The target is the small CPxCG-related zinc finger protein from Halalkalicoccus.

Target sequence: MPTYALTPIEDLGIEIDRDDPEITILVGEPDMESFVEGGGDTTYVCGDCGATILKDVERGAIGNLGFECIGCGTVLYLPAHDD

Starting antibody Fv: VH: EVKLHQSGAELVNPGASVKISCKAPGYTFTNNNIEWVKQRPGHGLEWIGEIDLKNGKANYNEKFKDKATFTADTSSNTAYMQLSSLTSDDSAVYYCAKPMFHYWGQGTTVTVSS VL: DIELTQSPSSMYASLGERVTITCKASQDIKKGLNWFQQKPGKSPKTLIYHTDKLMDGVPSRFSGSGSGQDYSLIISSLEFEDMGIYYCLQLFLFPRTFGGGTKLELK

Backbone model:
């Protein structure tokens, strides 16, 4: 079961702007364990705090998106090309 | 205003290939992915896939993986889509769009002659 | 694939009328939804991104709302230039998928 750490978006040189139409940043609900669970064998965690962002997903089923970590609030990026 | 410019309409024979271009403005984008979409009357809109203009990596809709091939020319900010083994089902208007679909190109009509 | 069901598929409305178009997703799409308009013979024009954010240059009579599986596009007071087909589009999972469209015609 591979596990990958998502890179904080600012470490990729991308300025955080929630009103930028070129980047959609998903924000989790309180008490949410992950944004997606199931469909595959790949888990993505926050590169800053280790909280689970996507659990047991199909690799390549989701991407070209930002995620706000529920655990620490860091904005993370998942590229489209993760095939 | 940021505009995408697509290459002109194509009339092609069955079994041939066609290559459509999509030129983006010459500035650095926050998100470098260009989207490709097919529109036919009665079949709605279908996402073909996307290509990152910076690194050339593509992500295809499985339905189109044997039909479409994306390439990119980073120096000219131009994305290309090649459609192969054309049939009448490939006759459509093809759009490119900027990331997250906030701006769309003008469309390229491909007509496969019968 | 995530299925988007738009309602209604077509409608007639009068100038000045409040119009509501809905888009229901087959699963929670985490507000990853855009709305765009397409007029006859023209390319699409995005109106709303990320559920409720208005693109620059789009009149304030347009608004969006929703969460989970249920999303709406609202035109507060219909104008002649609003005729066309309206589509929703989800950006949460690959492949990106579109609603079937809502054709808006003037009475």
């Amino acid at each position: 079961m591979p596990t990958y750490a998502l890179t904080p978006i600012e470490d990729l040189g991308i300025e955080i702007d929630r009103d930028d139409p070129e980047i959609t940043i998903l924000v989790g609900e309180p008490d949410m364990e992950s944004f997606v669970e199931g469909g595959g064998d790949t888990t993505y965690v926050c590169g800053d705090c280790g909280a689970t962002i996507l659990k047991d997903v199909e690799r390549g089923a989701i991407g070209n998106l930002g995620f706000e970590c529920i655990g620490c609030g860091t904005v993370l990026y998942l590229p489209a090309h993760d095939d | 205003e940021v505009k995408l410019h697509q290459s002109g309409a194509e009339l092609v024979n069955p079994g041939a290939s066609v290559k459509i271009s999509c030129k983006a403005p010459g500035y650095t984008f926050t998100n470098n992915n260009i989207e490709w979409v097919k529109q036919r009357p009665g079949h709605g809109l279908e996402w073909i896939g996307e290509i990152d203009l910076k690194n050339g990596k593509a992500n295809y809709n499985e339905k189109f993986k044997d039909k479409a091939t994306f390439t990119a020319d980073t120096s000219s900010n131009t994305a290309y889509m090649q459609l192969s083994s054309l049939t009448s089902d490939d006759s459509a208007v093809y759009y490119c769009a900027k990331p997250m679909f906030h701006y769309w190109g003008q469309g390229t009509t491909v007509t496969v002659s019968s | 694939d995530i299925e988007l069901t738009q309602s209604p598929s077509s409608m007639y409305a009068s100038l000045g009328e409040r119009v509501t178009i809905t888009c229901k997703a087959s699963q929670d799409i985490k507000k990853g939804l855009n709305w765009f308009q397409q007029k006859p013979g023209k390319s699409p024009k995005t109106l709303i991104y990320h559920t409720d954010k208005l693109m620059d240059g789009v009149p304030s009579r347009f608004s969006g709302s929703g969460s989970g599986q249920d999303y709406s596009l609202i035109i507060s007071s219909l104008e002649f230039e609003d005729m066309g087909i309206y589509y929703c589009l989800q950006l949460f999972l690959f492949p990106r998928t579109f609603g079937g469209g809502t054709k808006l015609e003037l009475k």

All structures and binding effects here were computed, and none were measured.

According to the prediction, H:K57D + L:F92K made the binder far worse at holding the target (H: and L: mark the heavy and light chains, each numbered sequentially; target residues have no prefix). H:K57 in CDR-H2 had rested against H81, and L:F92 in CDR-L3 against the hydrophobic L26, V36 and I62. The variant could not be placed reliably on the target. Putting a charge among those greasy side chains was a plausible cause, though the two mutations were not separated. Neither was kept.

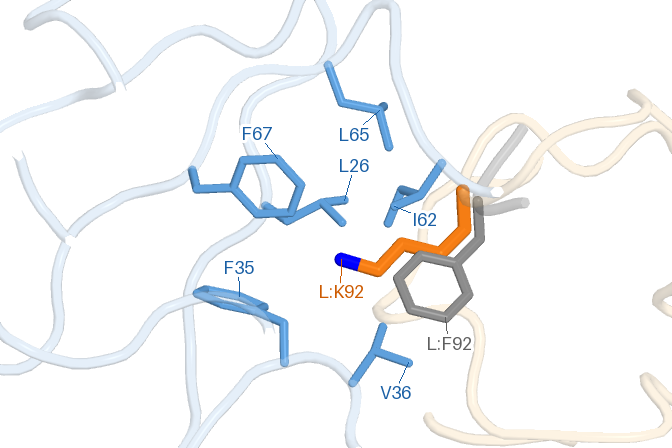
L:F92K laid onto the earlier pose near L26, V36 and I62, with the old side chain gray, the new one orange and target residues blue. Only one of the repeated predictions is pictured each time, with dashes for its possible hydrogen bonds; the text goes by what most predictions agree on, which may be fewer bonds.

Re: L:R96E on this binder, it was predicted to bind far more loosely than the starting design and was dropped. The CDR-L3 arginine had hydrogen-bonded to the backbone of G63, and with glutamate no trustworthy binding mode emerged. A carboxylate cannot replace arginine as a hydrogen-bond donor, and it may also have been repelled by this acidic target.

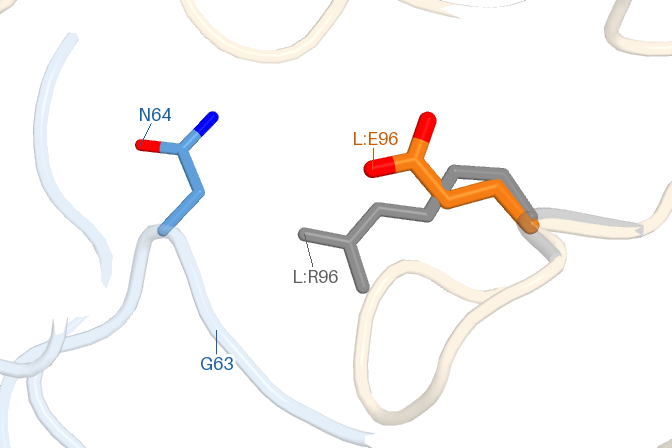
L:R96E overlaid on the earlier pose, beside G63 and N64.

In terms of predicted binding, L:F94W was a large step backward, so the starting design remained the running best. L:F94 in CDR-L3 had made a backbone-to-backbone hydrogen bond with A61 while nestling against A61, I62, G63 and A80. With tryptophan, the docking became uncertain. The larger ring probably did not fit a site where the two backbones came so close.

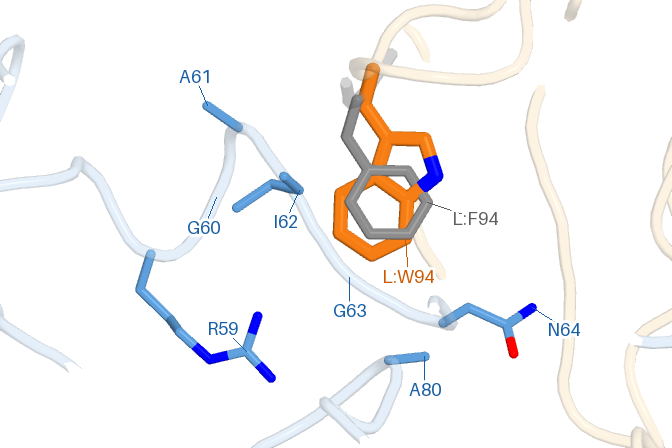
L:F94W among A61, I62, G63 and A80.

The prediction had L:G32V holding the target far better, and it became the running best. Glycine at this CDR-L1 position had made no consistent contact, whereas valine reached T24, L26 and L65, apparently filling a gap beside the hydrophobic patch. Elsewhere, hydrogen bonds appeared from H:N33 to N64, L:K30 to the F35 backbone and L:K53 to the R18 backbone. H:T30 lost its hydrogen bonds to D20 and E22, and H:N31 its packing against E22.

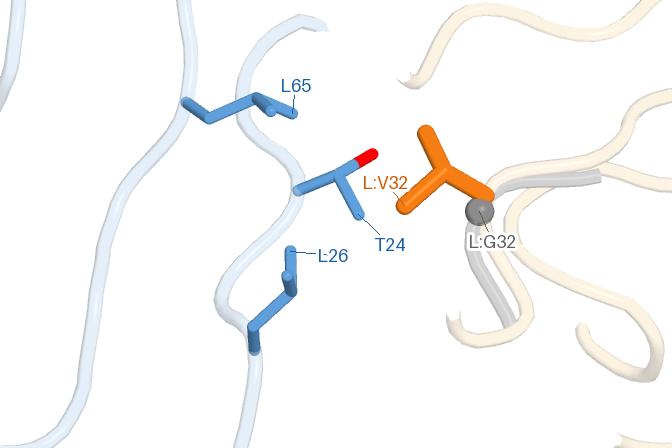
L:G32V with T24, L26 and L65.

As for H:N33K + L:F92L, the modelled binding was looser than the running best's, and the pair was discarded. In CDR-H1, lysine preserved the asparagine's hydrogen bond to N64. Leucine at L:92 retained V36 and I62 but no longer reached L26. L:V32 also lost T24 and L65, and H:K57 lost H81. Thinner coverage of the hydrophobic patch could explain the decline, but the lysine may have contributed too.

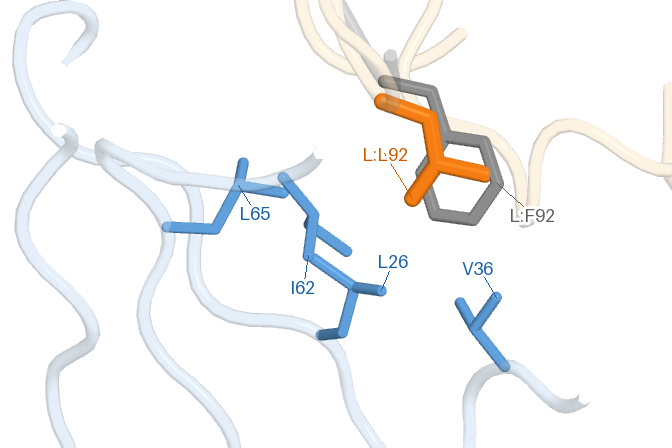
L:F92L facing L26, V36, I62 and L65.

For computed binding, H:N33L + L:K30L was an improvement over the running best, and both mutations were carried forward. H:L33 traded the hydrogen bond to N64 for packing against the same residue. In CDR-L1, L:L30 kept the lysine's contact with L26 and leaned on F35 instead of bonding to its backbone. L:L93 gained A61, while L:V32 lost T24. Nonpolar contact seemed to outweigh the lost hydrogen bonds, although neither leucine could be credited alone.

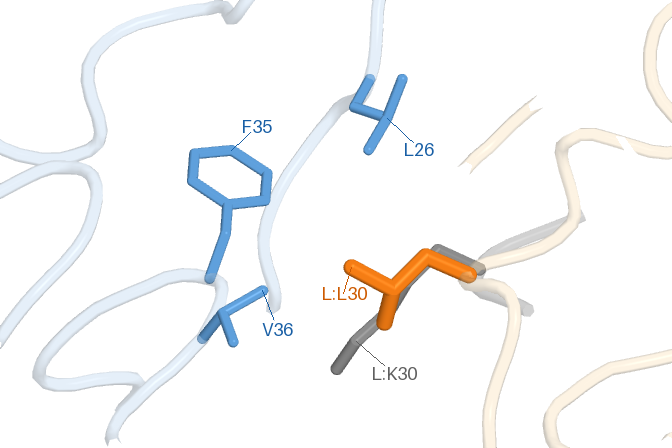
L:K30L next to L26, F35 and V36.

According to the prediction, H:T30K + H:H102N left the binder no better or worse at holding the target, and it was not adopted. H:T30 in CDR-H1 had only grazed I14, D20, E22 and I23, and lysine formed a salt bridge with D20. In CDR-H3, asparagine kept the histidine's contact with P21 but not E22. H:N31 gained a backbone hydrogen bond to E22, and L:Y49 a contact with D19. These changes either cancelled or each mattered little.

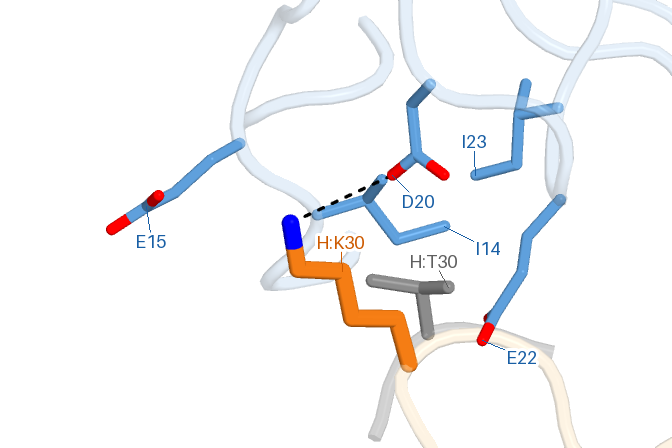
H:T30K near I14, D20, E22 and I23.

Re: H:F29N + H:K57R, the variant was expected to bind much like the running best, which stayed in place. H:F29 in CDR-H1 had merely brushed E22, and asparagine made no lasting contact. Arginine at H:57 exchanged the lysine's packing against H81 for a glancing approach to D82, while H:N31 picked up I23. Both mutated positions looked peripheral in this design.

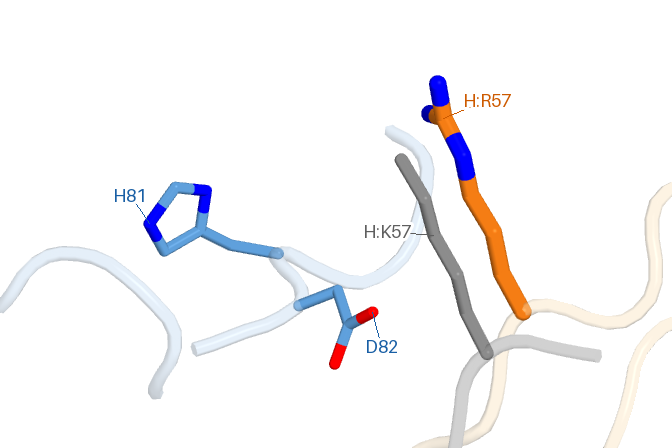
H:K57R beside H81 and D82.

In terms of predicted binding, H:T30K alone was neither a gain nor a loss, and it was not kept. A salt bridge to D20 again replaced the threonine's faint contacts. Pairing charges costs them some hydration and restricts a flexible side chain, which may have consumed the benefit. The result also suggested that H:H102N had been roughly neutral in the earlier pair.

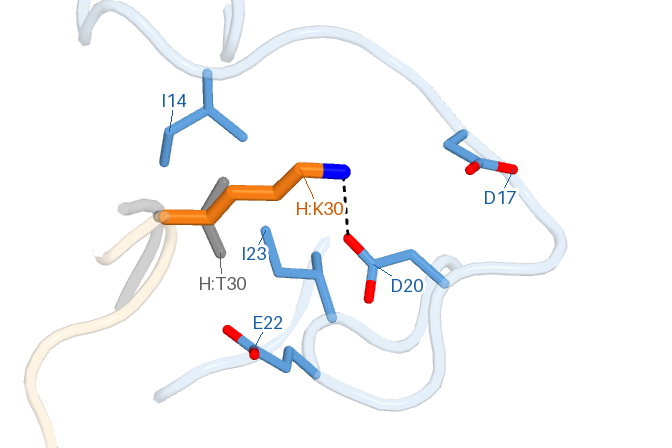
H:T30K with D17, D20, E22 and I23.

By the prediction, H:P99G weakened the binder's hold on the target, so proline stayed. This CDR-H3 residue had sat against E22, whereas glycine only skimmed P21 and E22. H:T30 recovered hydrogen bonds to D20 and E22 and packed against E22, without making up the difference. Proline restricts the backbone and glycine frees it, so a floppier loop may have added to the cost of the lost contact.

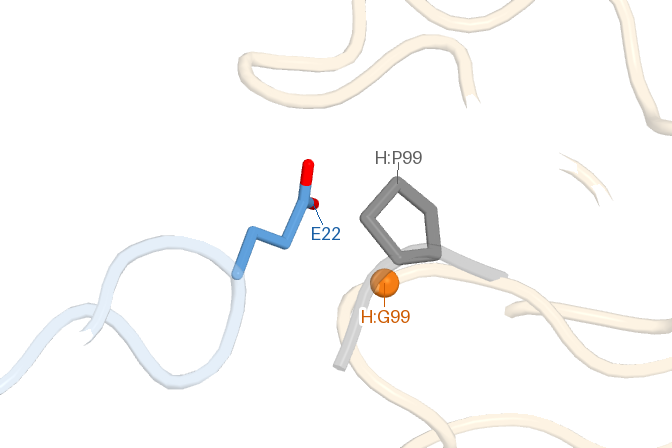
H:P99G next to E22.

With L:L93Y, the binder was predicted to bind more tightly, and this variant became the running best. Tyrosine touched the same residues as leucine, A61 and I62, so its own partners did not explain the gain. Nearby, however, L:F92 gained L26 and L65, and L:V32 regained T24. The aromatic ring may have helped seat CDR-L3 against the hydrophobic patch.

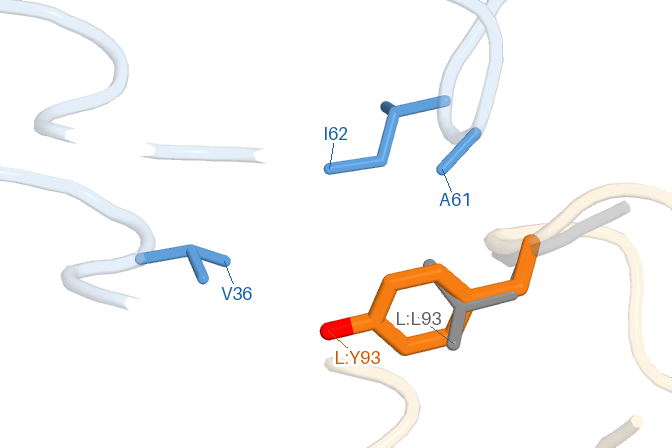
L:L93Y alongside V36, A61 and I62.

In modelled binding, H:T30P + L:L30F was a step backward from the running best and was set aside. In that running best, H:T30 hydrogen-bonded to D20 and lay against D20 and I23. Proline, which has no hydrogen-bond donor, contacted only I14. L:L30 had spanned L26, F35 and V36, but phenylalanine retained just V36. The rigid ring may have fitted less well than branched leucine, though either mutation could have caused the decline.

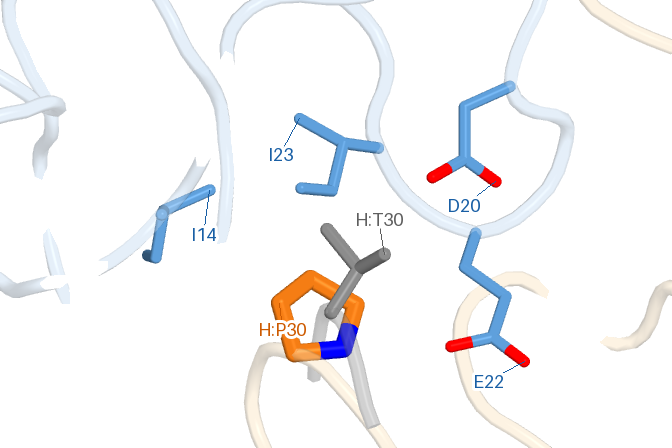
H:T30P among I14, D20, E22 and I23.

According to the prediction, H:Y27N made no real difference to the binder's hold, and the running best was unchanged. Neither tyrosine nor asparagine at this CDR-H1 position made a persistent contact with the target, so there was presumably little at the interface to gain or lose.

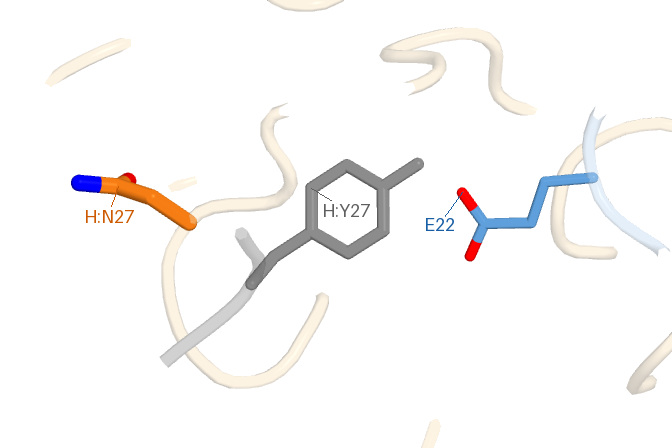
H:Y27N shown with E22.

Re: H:H102K + L:Y93W, the computed binding about matched the running best's, and neither was retained. H:H102 had touched P21 and E22 and hydrogen-bonded to E22. Lysine instead made a salt bridge with D20 and a hydrogen bond to the P21 backbone. Tryptophan kept the tyrosine's contacts with A61 and I62. H:M100 gained I23 and T24, but H:P99 lost E22, L:V32 lost L65, and L:Y49 lost its bond to the D19 backbone. It looked like an even exchange, with room for a larger ring at L:93.

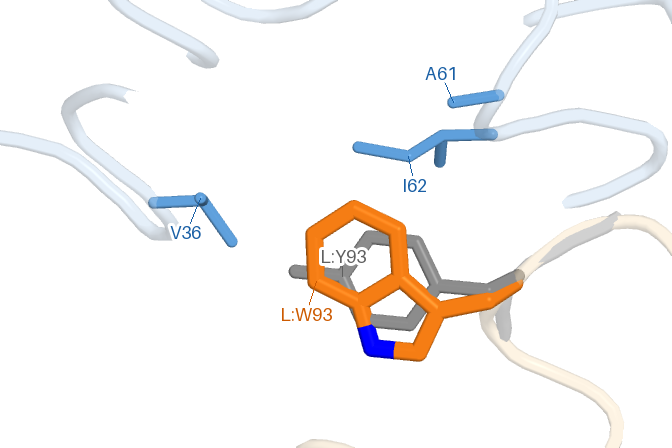
L:Y93W near V36, A61 and I62.

For predicted binding, H:T30K was again neither a gain nor a loss, now on the design carrying L:Y93, and threonine stayed. Lysine replaced the hydrogen bond to D20 with a salt bridge, gave up I23 and added a backbone hydrogen bond to E22. L:Y49 gained packing against D19, while H:P99 lost its contact with E22 and H:H102 its hydrogen bond there. Contacts along this acidic loop seemed simply to redistribute.

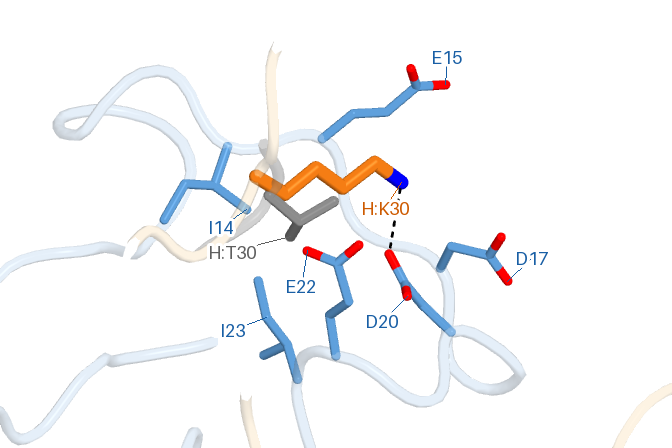
H:T30K beside D20, E22 and I23.

The prediction likewise found H:T30K + H:H102N no better or worse at holding the target on this background, and the pair was left out. Lysine kept the threonine's packing against D20 and I23 and formed the D20 salt bridge. Asparagine held on to P21 but lost both the packing and the hydrogen bond with E22, while L:Y49 gained contacts with D19 and D20. Compared with H:T30K alone, this implied that the histidine's link to E22 was dispensable.

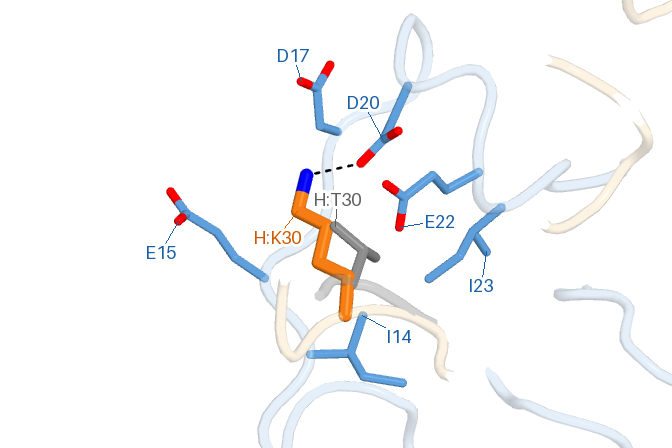
H:T30K with I14, D20, E22 and I23.

As for L:Y49L, it was expected to bind about as well as the running best and was not taken up. Leucine at this framework position preserved the contact with P21 but could not make the tyrosine's hydrogen bond to the D19 backbone. L:K53 lost its D19 salt bridge and its bond to the R18 backbone, and L:V32 lost L65, while H:F29 gained E22 and H:M100 gained I23. Those polar links were apparently either modest in value or offset by the new packing.

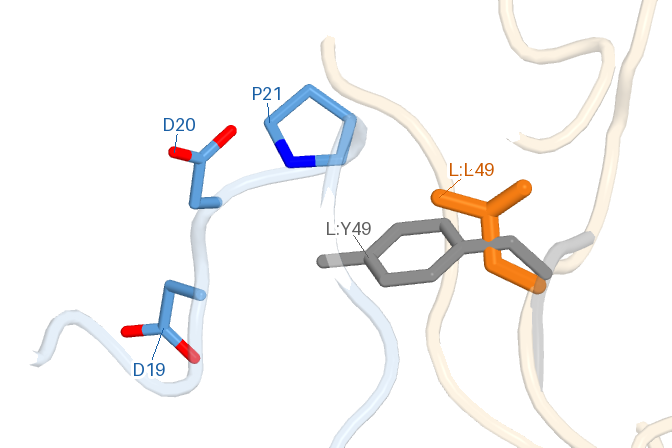
L:Y49L next to D19, D20 and P21.

The overall best design carried H:N33L + L:K30L + L:G32V + L:L93Y. It was predicted to bind far better than the start, with a confidently modelled interface.

Final sequence: VH: EVKLHQSGAELVNPGASVKISCKAPGYTFTNNLIEWVKQRPGHGLEWIGEIDLKNGKANYNEKFKDKATFTADTSSNTAYMQLSSLTSDDSAVYYCAKPMFHYWGQGTTVTVSS VL: DIELTQSPSSMYASLGERVTITCKASQDILKVLNWFQQKPGKSPKTLIYHTDKLMDGVPSRFSGSGSGQDYSLIISSLEFEDMGIYYCLQLFYFPRTFGGGTKLELK

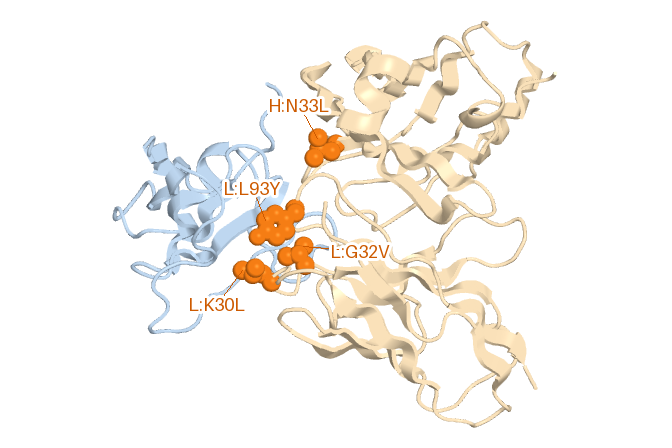
The whole final complex, with the target pale blue, the binder pale orange and the side chains that differ from the start as orange spheres.

Taken together, the predictions favored close-fitting nonpolar coverage of the target's L26, F35, V36, I62 and L65 by CDR-L1 and CDR-L3. The clearest gain came from valine in place of glycine at L:32. An aromatic suited L:93, where tyrosine helped and tryptophan appeared tolerated. Leucines at L:30 and H:33 helped as a pair. The predictions also favored keeping phenylalanine at L:94 beside A61 and G63, arginine at L:96 for the G63 backbone, and proline at H:99 against E22. Phenylalanine looked preferable at L:92, though its replacements were only tried alongside other mutations.

The single changes to avoid were a negative charge at L:96, a larger ring at L:94 and glycine at H:99. Lysine or leucine at L:92, phenylalanine at L:30, proline at H:30, lysine at H:33 and aspartate at H:57 were suspect as members of losing pairs. Along the acidic loop from D19 to E22, several polar contacts could be exchanged with little effect, and new salt bridges to D20 brought no predicted gain.